Designing an antibody Fv against a semialdehyde dehydrogenase NAD-binding domain

The target is a semialdehyde dehydrogenase NAD-binding domain-containing protein from Pseudomonadota.

Target sequence: MKTVLILGATGQVGQALLQLALQHPEISRVVAPTRRPLPPHANLDNPLVAYEALPEDATWWKADLALCGLGTTLRQAKSQAGFFRVDHDYVLAAAGLAQRAGTPAFDLVSSLGADASSRLFYLRTKGETEQALTTLGFA

Starting binder, numbered sequentially along each chain: VH: EVQLVESGAEVKKPGSSVKVSCKASGYTFGLYGIHWVRQAPGQGLEWMGGIDLLIRQIYYAQKFQGRVTITADESTSTAYMELSSLRSEDTAVYYCARPPGLLRISLEVWGQGTTVTVSS VL: QSALTQPASVSGSLGQSVTISCTGTSSDIVANAFVSWYQQHPGKAPNLMIYEDKRASGVSNRFSGSKSGNTASLTISGLQAEDEADYYCSSSVYYSNIVFGGGTKLTVL

Folding the sequences together gives this model.
């Protein structure tokens, strides 16, 4: 029986990941850190966090697998800095904390936004994030 | 209490190298970045580069690429900056600094500064 | 020359307000970035005052930051003698590219 950590569980991708994980017969515990409470579920552990100040010593950073649905569009973020903050900084902070806690795998699962006008900056930000994730040494 | 304590002042000859240390305490060293900023006498602040230990990435300002090497030792909670091929223009106070949070780029906690004097 | 331009000096009288400007060569390094402000007294390390549109811990509410277009501004109200110092803005969108302005000397009259 497995514990799965889900980041960005309130976003479109994250909600889909959460639903699949809660229904999966091999997953007995789902940890989903969010800003606001999720609907309760028997298998759900829902710590309230701010991504600006992630808890550095939380024991729940250690899971059997981490799935990350964090992401935004340039339009929703309203600036390149805001986009970079979510799609790079928050993703990598969570991945780094999970890796240091002993989580063996971290998957970034996101969809391309509908705003094609930000496509070049999006691809650059995604490439930098993926390169940095590779240097963390997940399996 | 978060502290950064730098190594002592140095007097160097042109063409040599200097290595400044920055010992951190009061926090988990491997979670935060360490950046290096210098200030020549009567001049402004100049970013040289930084290391982010959480994501294991090292960054150098274009101006210093090829002359500066930034490293860290987690076992001693110490970061290092080495500047090679020293010139008189490298006479400055060298600061290490830490951001206020994970993956942040503003600089909240500063070392006391290390004066490096380059003269013949 | 820095991509961020600050006036070399500003002055203000005790109890008044002053504003220090920080103008970028493009909107990329001000409007599309996080701008920070530092205070530096002679012989001391810089002290972080403002970052990401908020005051750093322990900083008086007399200090505030704002942005409009290519210009960021630091406003100091209720000017006190201890506010006399050098002030630097900085900008970065990426962790790998921190830029400082040239600094502004604030004189309190």
């Amino acid at each position: 029986m497995k514990t799965v950590l889900i980041l960005g569980a309130t976003g479109q991708v994250g909600q889909a990941l959460l639903q699949l994980a809660l229904q999966h017969p091999e997953i007995s515990r789902v940890v989903a850190p969010t800003r606001r409470p999720l609907p309760p579920h028997a298998n759900l552990d829902n710590p309230l966090v701010a991504y600006e100040a992630l808890p550095e010593d939380a024991t729940w950073w250690k899971a059997d697998l981490a799935l990350c649905g964090l992401g935004t569009t340039l339009r929703q973020a309203k600036s390149q800095a805001g986009f970079f903050r979510v799609d790079h900084d928050y993703v990598l902070a969570a991945a780094g904390l999970a890796q240091r806690a002993g989580t063996p795998a971290f998957d970034l699962v996101s969809s391309l936004g509908a705003d094609a006008s930000s496509r070049l900056f999006y691809l650059r930000t995604k490439g930098e994030t993926e390169q940095a994730l590779t240097t963390l040494g997940f399996a | 209490e978060v502290q950064l304590v730098e190594s002592g002042a140095e007097v160097k000859k042109p063409g040599s190298s200097v290595k400044v240390s920055c010992k951190a305490s009061g926090y988990t060293f491997g979670l935060y970045g360490i950046h290096w900023v210098r200030q020549a006498p009567g001049q402004g602040l100049e970013w040289m580069g930084g290391i982010d230990l959480l994501i294991r990435q090292i960054y150098y300002a274009q101006k210093f690429q090829g002359r500066v090497t930034i490293t860290a030792d987690e076992s001693t909670s110490t970061a290092y900056m080495e500047l090679s091929s020293l010139r008189s223009e490298d006479t400055a106070v060298y600061y290490c600094a830490r951001p206020p949070g994970l993956l942040r780029i503003s600089l909240e906690v500063w070392g006391q500064g290390t004066t490096v004097t380059v003269s013949s | 020359q820095s991509a961020l331009t600050q006036p070399a000096s500003v002055s203000g009288s005790l109890g008044q307000s002053v504003t220090i400007s920080c103008t970028g060569t493009s909107s990329d390094i001000v409007a599309n970035a996080f701008v920070s402000w530092y205070q530096q007294h002679p012989g001391k390390a810089p002290n972080l005052m403002i970052y990401e549109d908020k005051r750093a811990s322990g900083v008086s509410n007399r200090f505030s930051g704002s942005k409009s277009g290519n210009t960021a501004s630091l406003t100091i109200s209720g000017l006190q003698a201890e506010d006399e110092a050098d002030y630097y803005c900085s900008s970065s969108v990426y962790y790998s590219n921190i830029v400082f302005g040239g600094g502004t000397k604030l004189t309190v009259l």

All structures and binding changes below come from a model's predictions for each variant, not from measurement.

The first variant changes VH leucine 54 to tyrosine, VH leucine 103 to lysine, VL glutamate 52 to tryptophan and VL tyrosine 94 to isoleucine. On the target, the first leucine touches Ala93 and Gly96, the second Asp89 and Leu92, and the tyrosine Phe84, Phe121 and Arg124, while the glutamate pairs with Arg85. After these mutations, predicted affinity is far lower. No reliable pose emerges, perhaps because a salt bridge is removed and bulk is added against a helix.

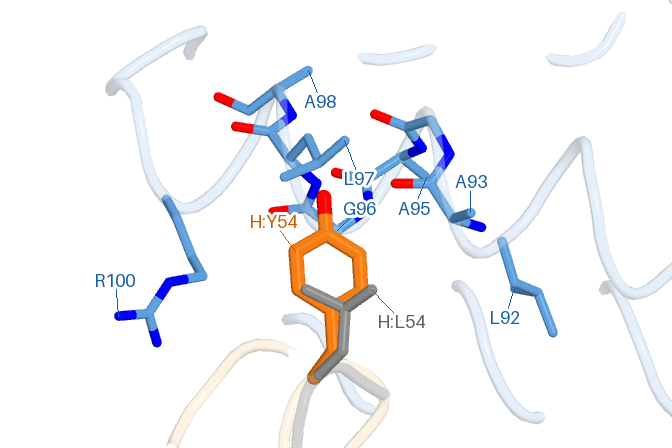
VH leucine 54 (gray) to tyrosine (orange), overlaid on the earlier pose near target Ala93 and Gly96 (blue). These views use one predicted model apiece and draw its polar contacts as dashes; the text counts only contacts that most of the models share.

Next come VH leucine 31 to threonine, VH arginine 104 to alanine, VL asparagine 32 to aspartate and VL alanine 33 to glycine. The leucine meets target Glu56 and Arg100, the arginine target Glu52 and Arg85, and the asparagine target Gln80 and Ala81, which the alanine also grazes. Placed in the running best, these mutations shift predicted binding very unfavorably. Without a dependable structure, the cause stays open.

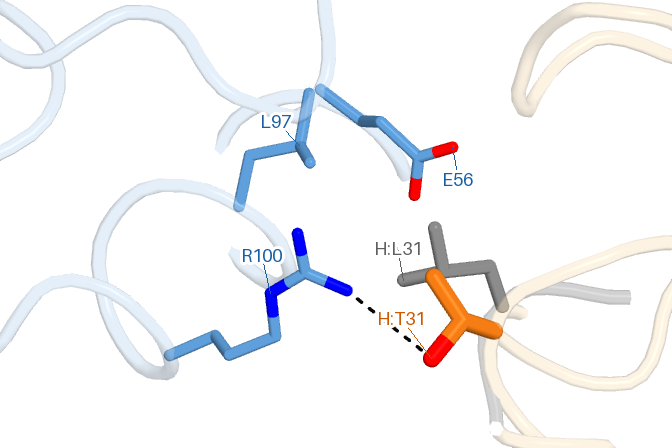
VH leucine 31 to threonine, with target Glu56, Leu97 and Arg100.

The binder is changed by VH isoleucine 55 to valine, VH leucine 103 to glutamine, VL phenylalanine 34 to tryptophan and VL valine 93 to glutamine. Both original VH residues cover target Leu92, the phenylalanine rests on target Ala81 and Arg85, and the valine makes only glancing contacts. Severe impairment of predicted binding follows. The pose is uncertain, but poorer hydrophobic cover for target Leu92 may contribute.

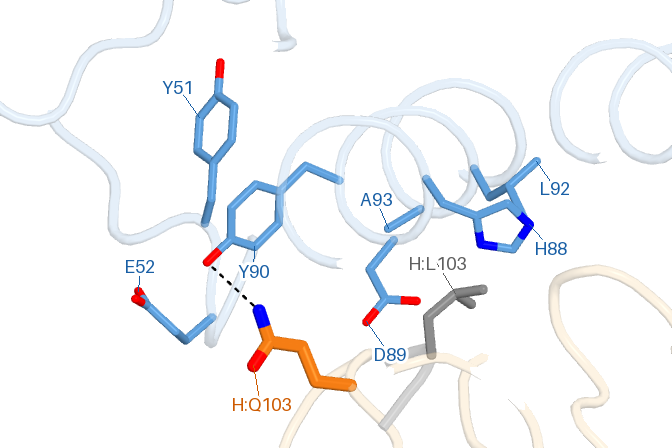
VH leucine 103 to glutamine, with target Asp89 and Leu92.

Within VH, tyrosine 32 goes to arginine, leucine 54 to isoleucine and arginine 56 to tryptophan. The original tyrosine hydrogen-bonds to target Glu56, the arginine bonds to target Gln99 and Leu136, and the leucine covers target Ala93 and Gly96. This variant's predicted affinity decreases greatly. The model cannot place it confidently, and disrupted hydrogen bonds are one possible reason.

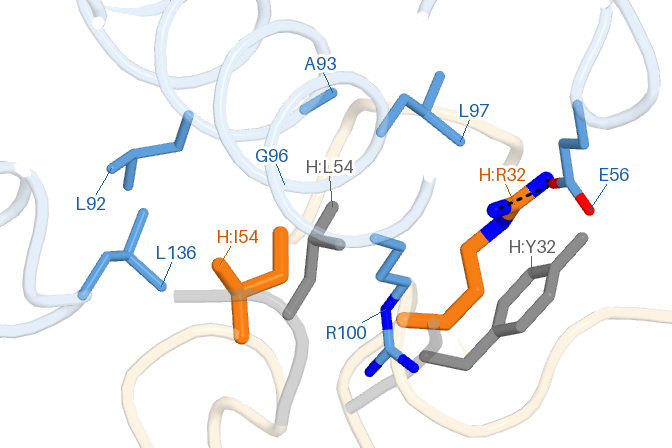
VH leucine 54 to isoleucine and tyrosine 32 to arginine, with target Glu56 and Gly96.

Another variant takes VH glycine 30 to aspartate, VL alanine 33 to isoleucine and VL valine 93 to threonine. The originals only brush the target, near Arg100, Ala81 and Phe121 respectively. After these mutations, computed affinity is much lower. No trustworthy pose explains why, but lightly contacting positions can evidently matter.

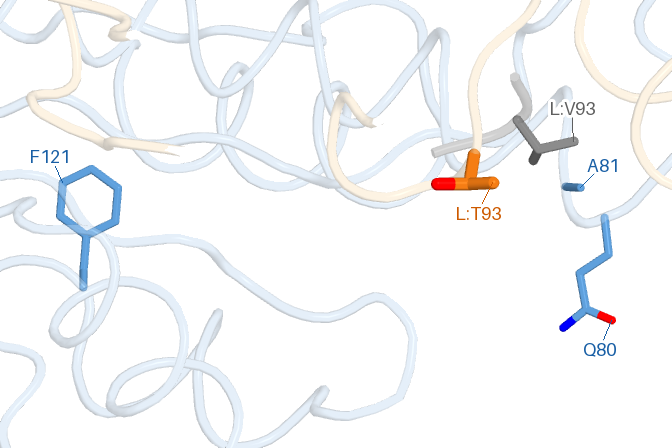
VL valine 93 to threonine, with target Gln80, Ala81 and Phe121.

VH glycine 30 to aspartate now accompanies VH leucine 54 to threonine, VH arginine 56 to lysine and VL alanine 33 to aspartate. The main contacts involved are the leucine's with target Ala93 and Gly96 and the arginine's with target Gln99 and Leu136. In the running best, this set shifts predicted binding sharply downward. The pose is unresolved, though threonine plausibly covers the helix less well than leucine.

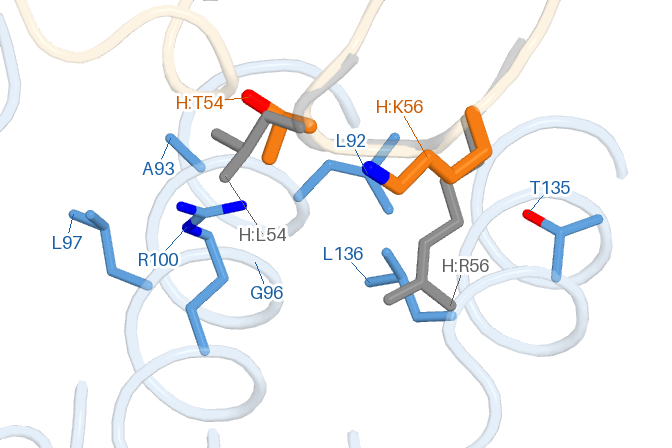
VH leucine 54 to threonine and arginine 56 to lysine, overlaid on the earlier pose near target Gly96 and Leu136.

The binder next receives VH leucine 31 to asparagine, VL phenylalanine 34 to tryptophan and VL tyrosine 94 to valine. The originals lean on target residues including Arg100, Arg85 and Phe84, respectively. What follows is a large predicted impairment. No clear pose results; tryptophan may be too bulky, but it is not tested alone.

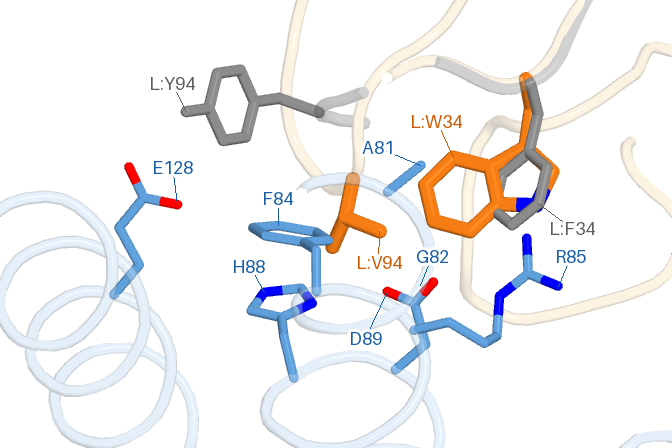
VL tyrosine 94 to valine and phenylalanine 34 to tryptophan, overlaid on the earlier pose near target Phe84 and Arg85.

Still from the starting design, VH leucine 31 goes to tyrosine, VL valine 93 to isoleucine and VL tyrosine 94 to aspartate. The leucine touches target Glu56 and Arg100, the valine skims the surface, and the old tyrosine engages target Phe84, Phe121 and Arg124. This variant's predicted affinity increases, and it becomes the running best.

VH Tyr31 additionally reaches target Leu97, and VL Ile93 settles against target Gln80, Ala81 and Phe121. The backbones of VH Gly30 and Leu53 gain hydrogen bonds to target Arg100. VL Asp94 still touches target Phe84 but lies near the like-charged Glu128. Fuller packing probably outweighs that repulsion, though no single mutation can take the credit.

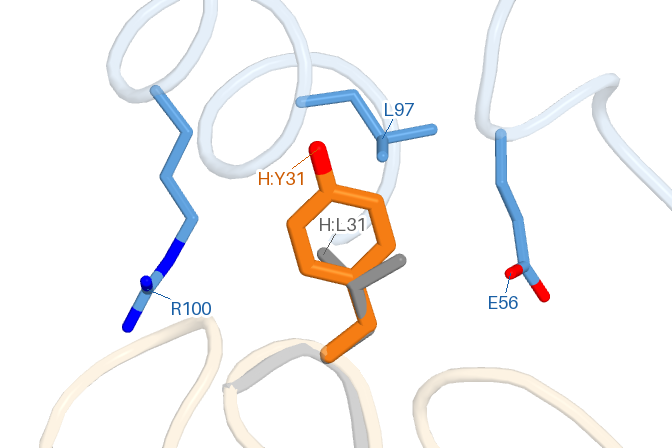
VH leucine 31 to tyrosine, with target Glu56, Leu97 and Arg100.

Next are VH glycine 30 to asparagine, VH leucine 54 to alanine and VL phenylalanine 34 to tryptophan. On the target, the glycine bonds to Arg100, the leucine spans Ala93, Gly96 and Leu97, and the phenylalanine meets Ala81 and Arg85. After these mutations, expected affinity is far lower. There is no convincing pose, but alanine may leave a gap over the helix, and tryptophan is again suspect.

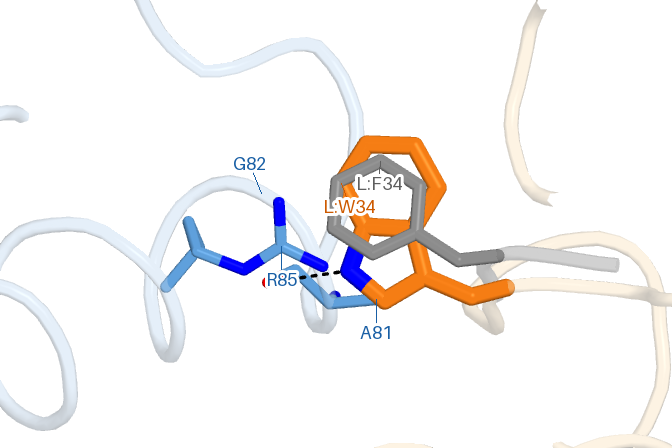
VL phenylalanine 34 to tryptophan, with target Ala81, Gly82 and Arg85.

VH tyrosine 31 to threonine, VL isoleucine 93 to valine and VL aspartate 94 to serine revisit the contacts with target Leu97, Gln80 and Phe84, respectively. Placed in the running best, they shift modelled binding unfavorably. VH Thr31 hydrogen-bonds to target Glu56 but loses Leu97, VL Val93 keeps only target Phe121, and VL Ser94 retains target Phe84. Reduced packing by the smaller side chains is the likely cost.

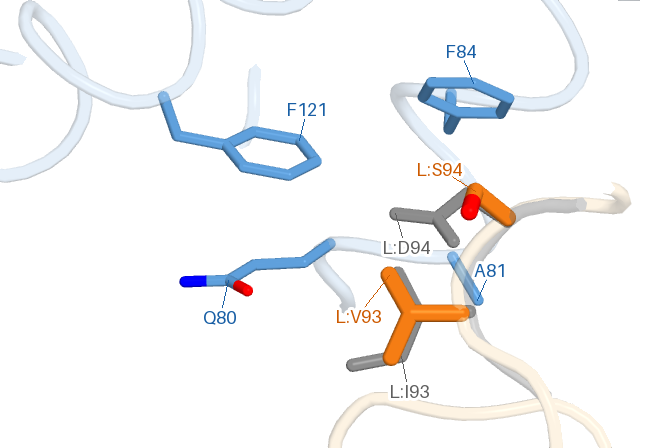
VL isoleucine 93 to valine and aspartate 94 to serine, with target Phe84 and Phe121.

The binder is changed by VH isoleucine 55 to valine, VH leucine 103 to isoleucine and VL aspartate 94 to leucine. Both VH residues contact target Leu92, and the aspartate contacts target Phe84. Heavy impairment of computed binding follows, with no reliable pose. Side-chain shape may matter around target Leu92, although the VL mutation could equally be responsible.

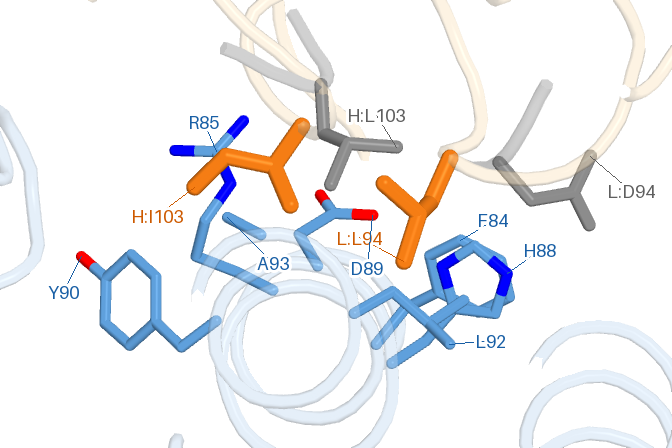
VH leucine 103 to isoleucine and VL aspartate 94 to leucine, overlaid on the earlier pose near target Phe84 and Leu92.

Now VH glycine 30 goes to glutamine, VH arginine 56 to serine and VL tyrosine 95 to isoleucine. The glycine bonds to target Arg100, the arginine lies near that same positive charge, and the tyrosine grazes target Phe84 and Asp89. This variant's predicted affinity decreases steeply. VH Gln30 rests against target Arg100 without the backbone bond, while VH Ser56 and VL Ile95 make only faint contacts. VL Asn32 also loses its bond to target Gln80, so lost hydrogen bonds may outweigh any relief from repulsion.

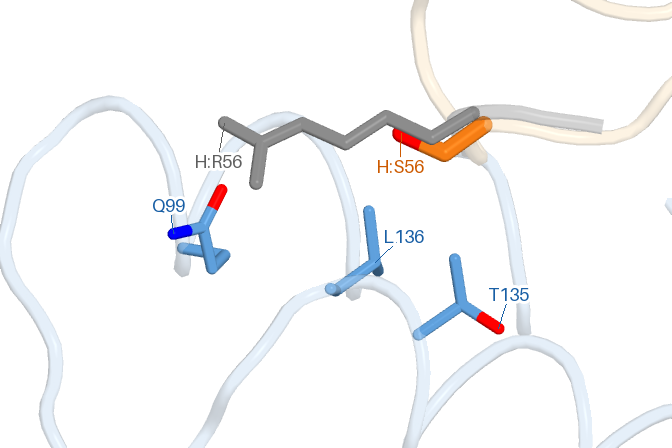
VH arginine 56 to serine, with target Gln99, Thr135 and Leu136.

Another variant combines VH glutamine 57 to lysine, VH isoleucine 105 to threonine, VL valine 30 to isoleucine and VL alanine 31 to serine. The glutamine touches target Ala132 and hydrogen-bonds to Thr135, the alanine brushes target Ser79, and the others make no lasting contact. After these mutations, predicted affinity is higher, and all four are carried forward. VH Lys57 gives up the glutamine's contacts and nothing new appears, so contacts do not explain the gain.

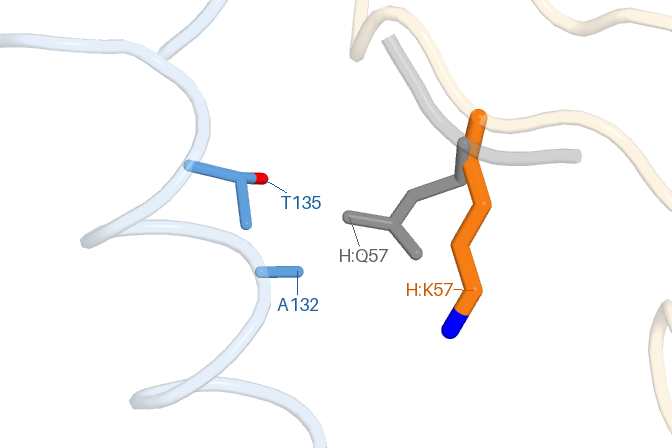
VH glutamine 57 to lysine, with target Ala132 and Thr135.

In VH, glycine 30 goes to tyrosine, leucine 54 to glutamine and isoleucine 55 to methionine. The glycine bonds to target Arg100, the leucine covers target Ala93 and Gly96, and the isoleucine meets target Leu92 and Leu136. In the running best, these mutations shift expected binding very unfavorably. The pose is uncertain, but polar glutamine probably suits this nonpolar patch poorly.

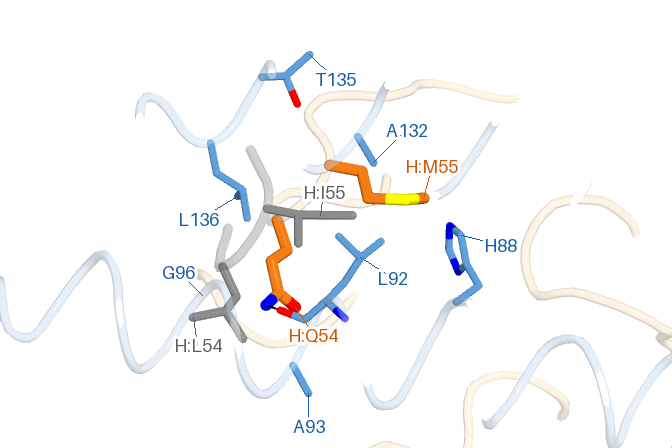
VH leucine 54 to glutamine and isoleucine 55 to methionine, with target Leu92, Gly96 and Leu136.

The binder then takes VH glycine 30 to aspartate, VL serine 31 to lysine and VL alanine 33 to lysine. The glycine holds target Arg100, while the VL residues skim target Ser79 and Ala81. Impairment of predicted binding follows. Yet VH Asp30 keeps the backbone bond and adds a salt bridge to target Arg100, while the lysines make little or no contact. The loss is unexplained, and it shows that a new salt bridge need not mean a better variant.

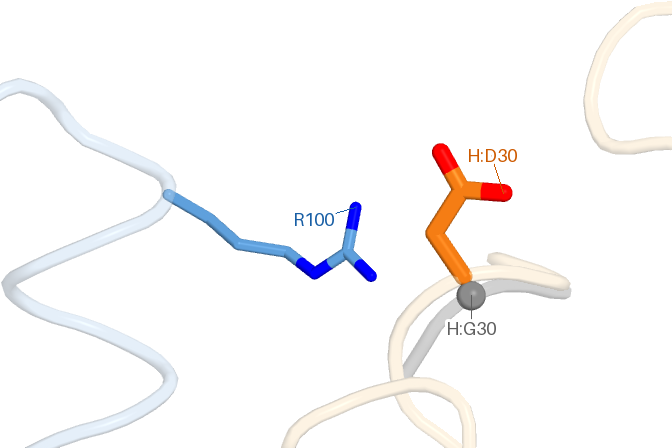
VH glycine 30 to aspartate, with target Arg100.

Next, VH tyrosine 31 goes to leucine, VH arginine 56 to glycine, VH leucine 103 to phenylalanine and VL asparagine 32 to aspartate. Their target partners include Leu97, Gln99, Leu92 and Ala81, respectively. This variant's modelled affinity decreases greatly. VH Leu31 and VL Asp32 keep their partners and VH Phe103 adds target His88, but VH Gly56 loses contact, and VH Leu53 and Leu54 release target Arg100 and Ala93. Loosening of this VH loop is a plausible cause.

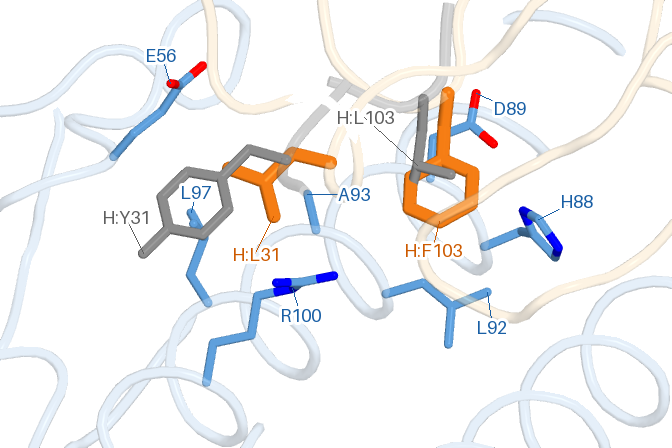
VH leucine 103 to phenylalanine and tyrosine 31 to leucine, with target His88, Leu92 and Leu97.

VH aspartate 52 to serine comes with VH arginine 104 to glycine and VL alanine 33 to glycine. The aspartate has no steady target contact, and the alanine grazes target Ala81. The arginine bonds to the backbone of target Glu52 but presses against the positively charged target Arg85. After these mutations, predicted affinity is higher, giving a new running best.

VH Gly104 only brushes target Asp89. VH Arg56, Lys57 and Leu102 gain contacts with target Thr135, Ala132 and Glu56, respectively, while the backbone bonds to target Arg100 disappear. Relief of charge repulsion may help, but it is not isolated here, and removing the same arginine did not rescue the second variant.

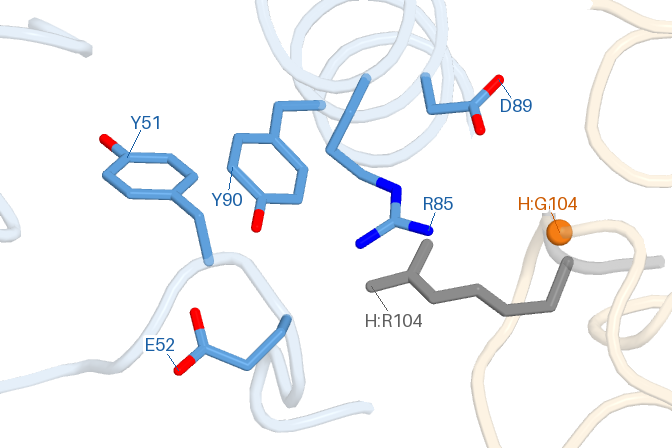
VH arginine 104 to glycine, with target Glu52, Arg85 and Asp89.

This design is the overall best, and it is predicted to bind far better than the start. It carries VH Tyr31, Ser52, Lys57, Gly104 and Thr105, with VL Ile30, Ser31, Gly33, Ile93 and Asp94.

Final sequence: VH: EVQLVESGAEVKKPGSSVKVSCKASGYTFGYYGIHWVRQAPGQGLEWMGGISLLIRKIYYAQKFQGRVTITADESTSTAYMELSSLRSEDTAVYYCARPPGLLGTSLEVWGQGTTVTVSS VL: QSALTQPASVSGSLGQSVTISCTGTSSDIISNGFVSWYQQHPGKAPNLMIYEDKRASGVSNRFSGSKSGNTASLTISGLQAEDEADYYCSSSIDYSNIVFGGGTKLTVL

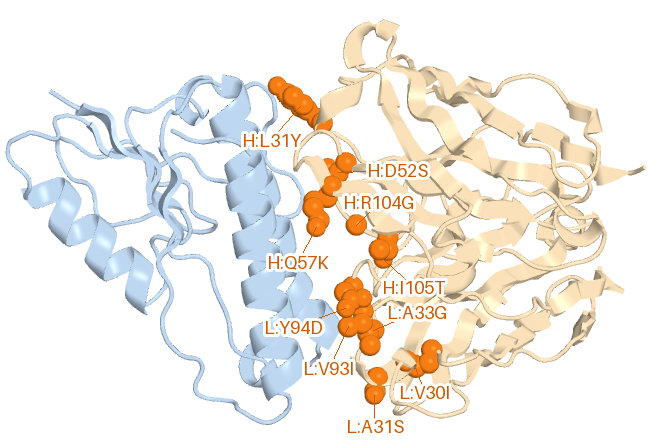
The final complex, with the target pale blue, the binder pale orange and side chains that differ from the start as orange spheres.

The predictions favor hydrophobic cover along the target helix from Asp89 to Arg100, supplied by VH Leu54, Ile55, Leu102 and Leu103, with aromatic VH Tyr31 reaching target Leu97. Around target Gln80, Ala81, Phe84 and Phe121, they favor the rings of VL Phe34 and Tyr95 and the branched VL Ile93, while VL position 94 need not be aromatic.

The favored polar contacts pair acidic VL Glu52 and VH Glu74 with target Arg85 and Arg100, respectively. Hydrogen bonds join VH Tyr32 to target Glu56, VH Arg56 to the target backbone at Thr135 and Leu136, and VL Asn32 to the target backbone at Gln80 and Ala81.

The predictions argue against replacing VH Gly30, Leu54, Ile55, Arg56 or Leu103, enlarging VL Phe34 to tryptophan and, more tentatively, placing positive charge beside target Arg85. Because every variant combines several mutations, each preference remains an inference from combinations.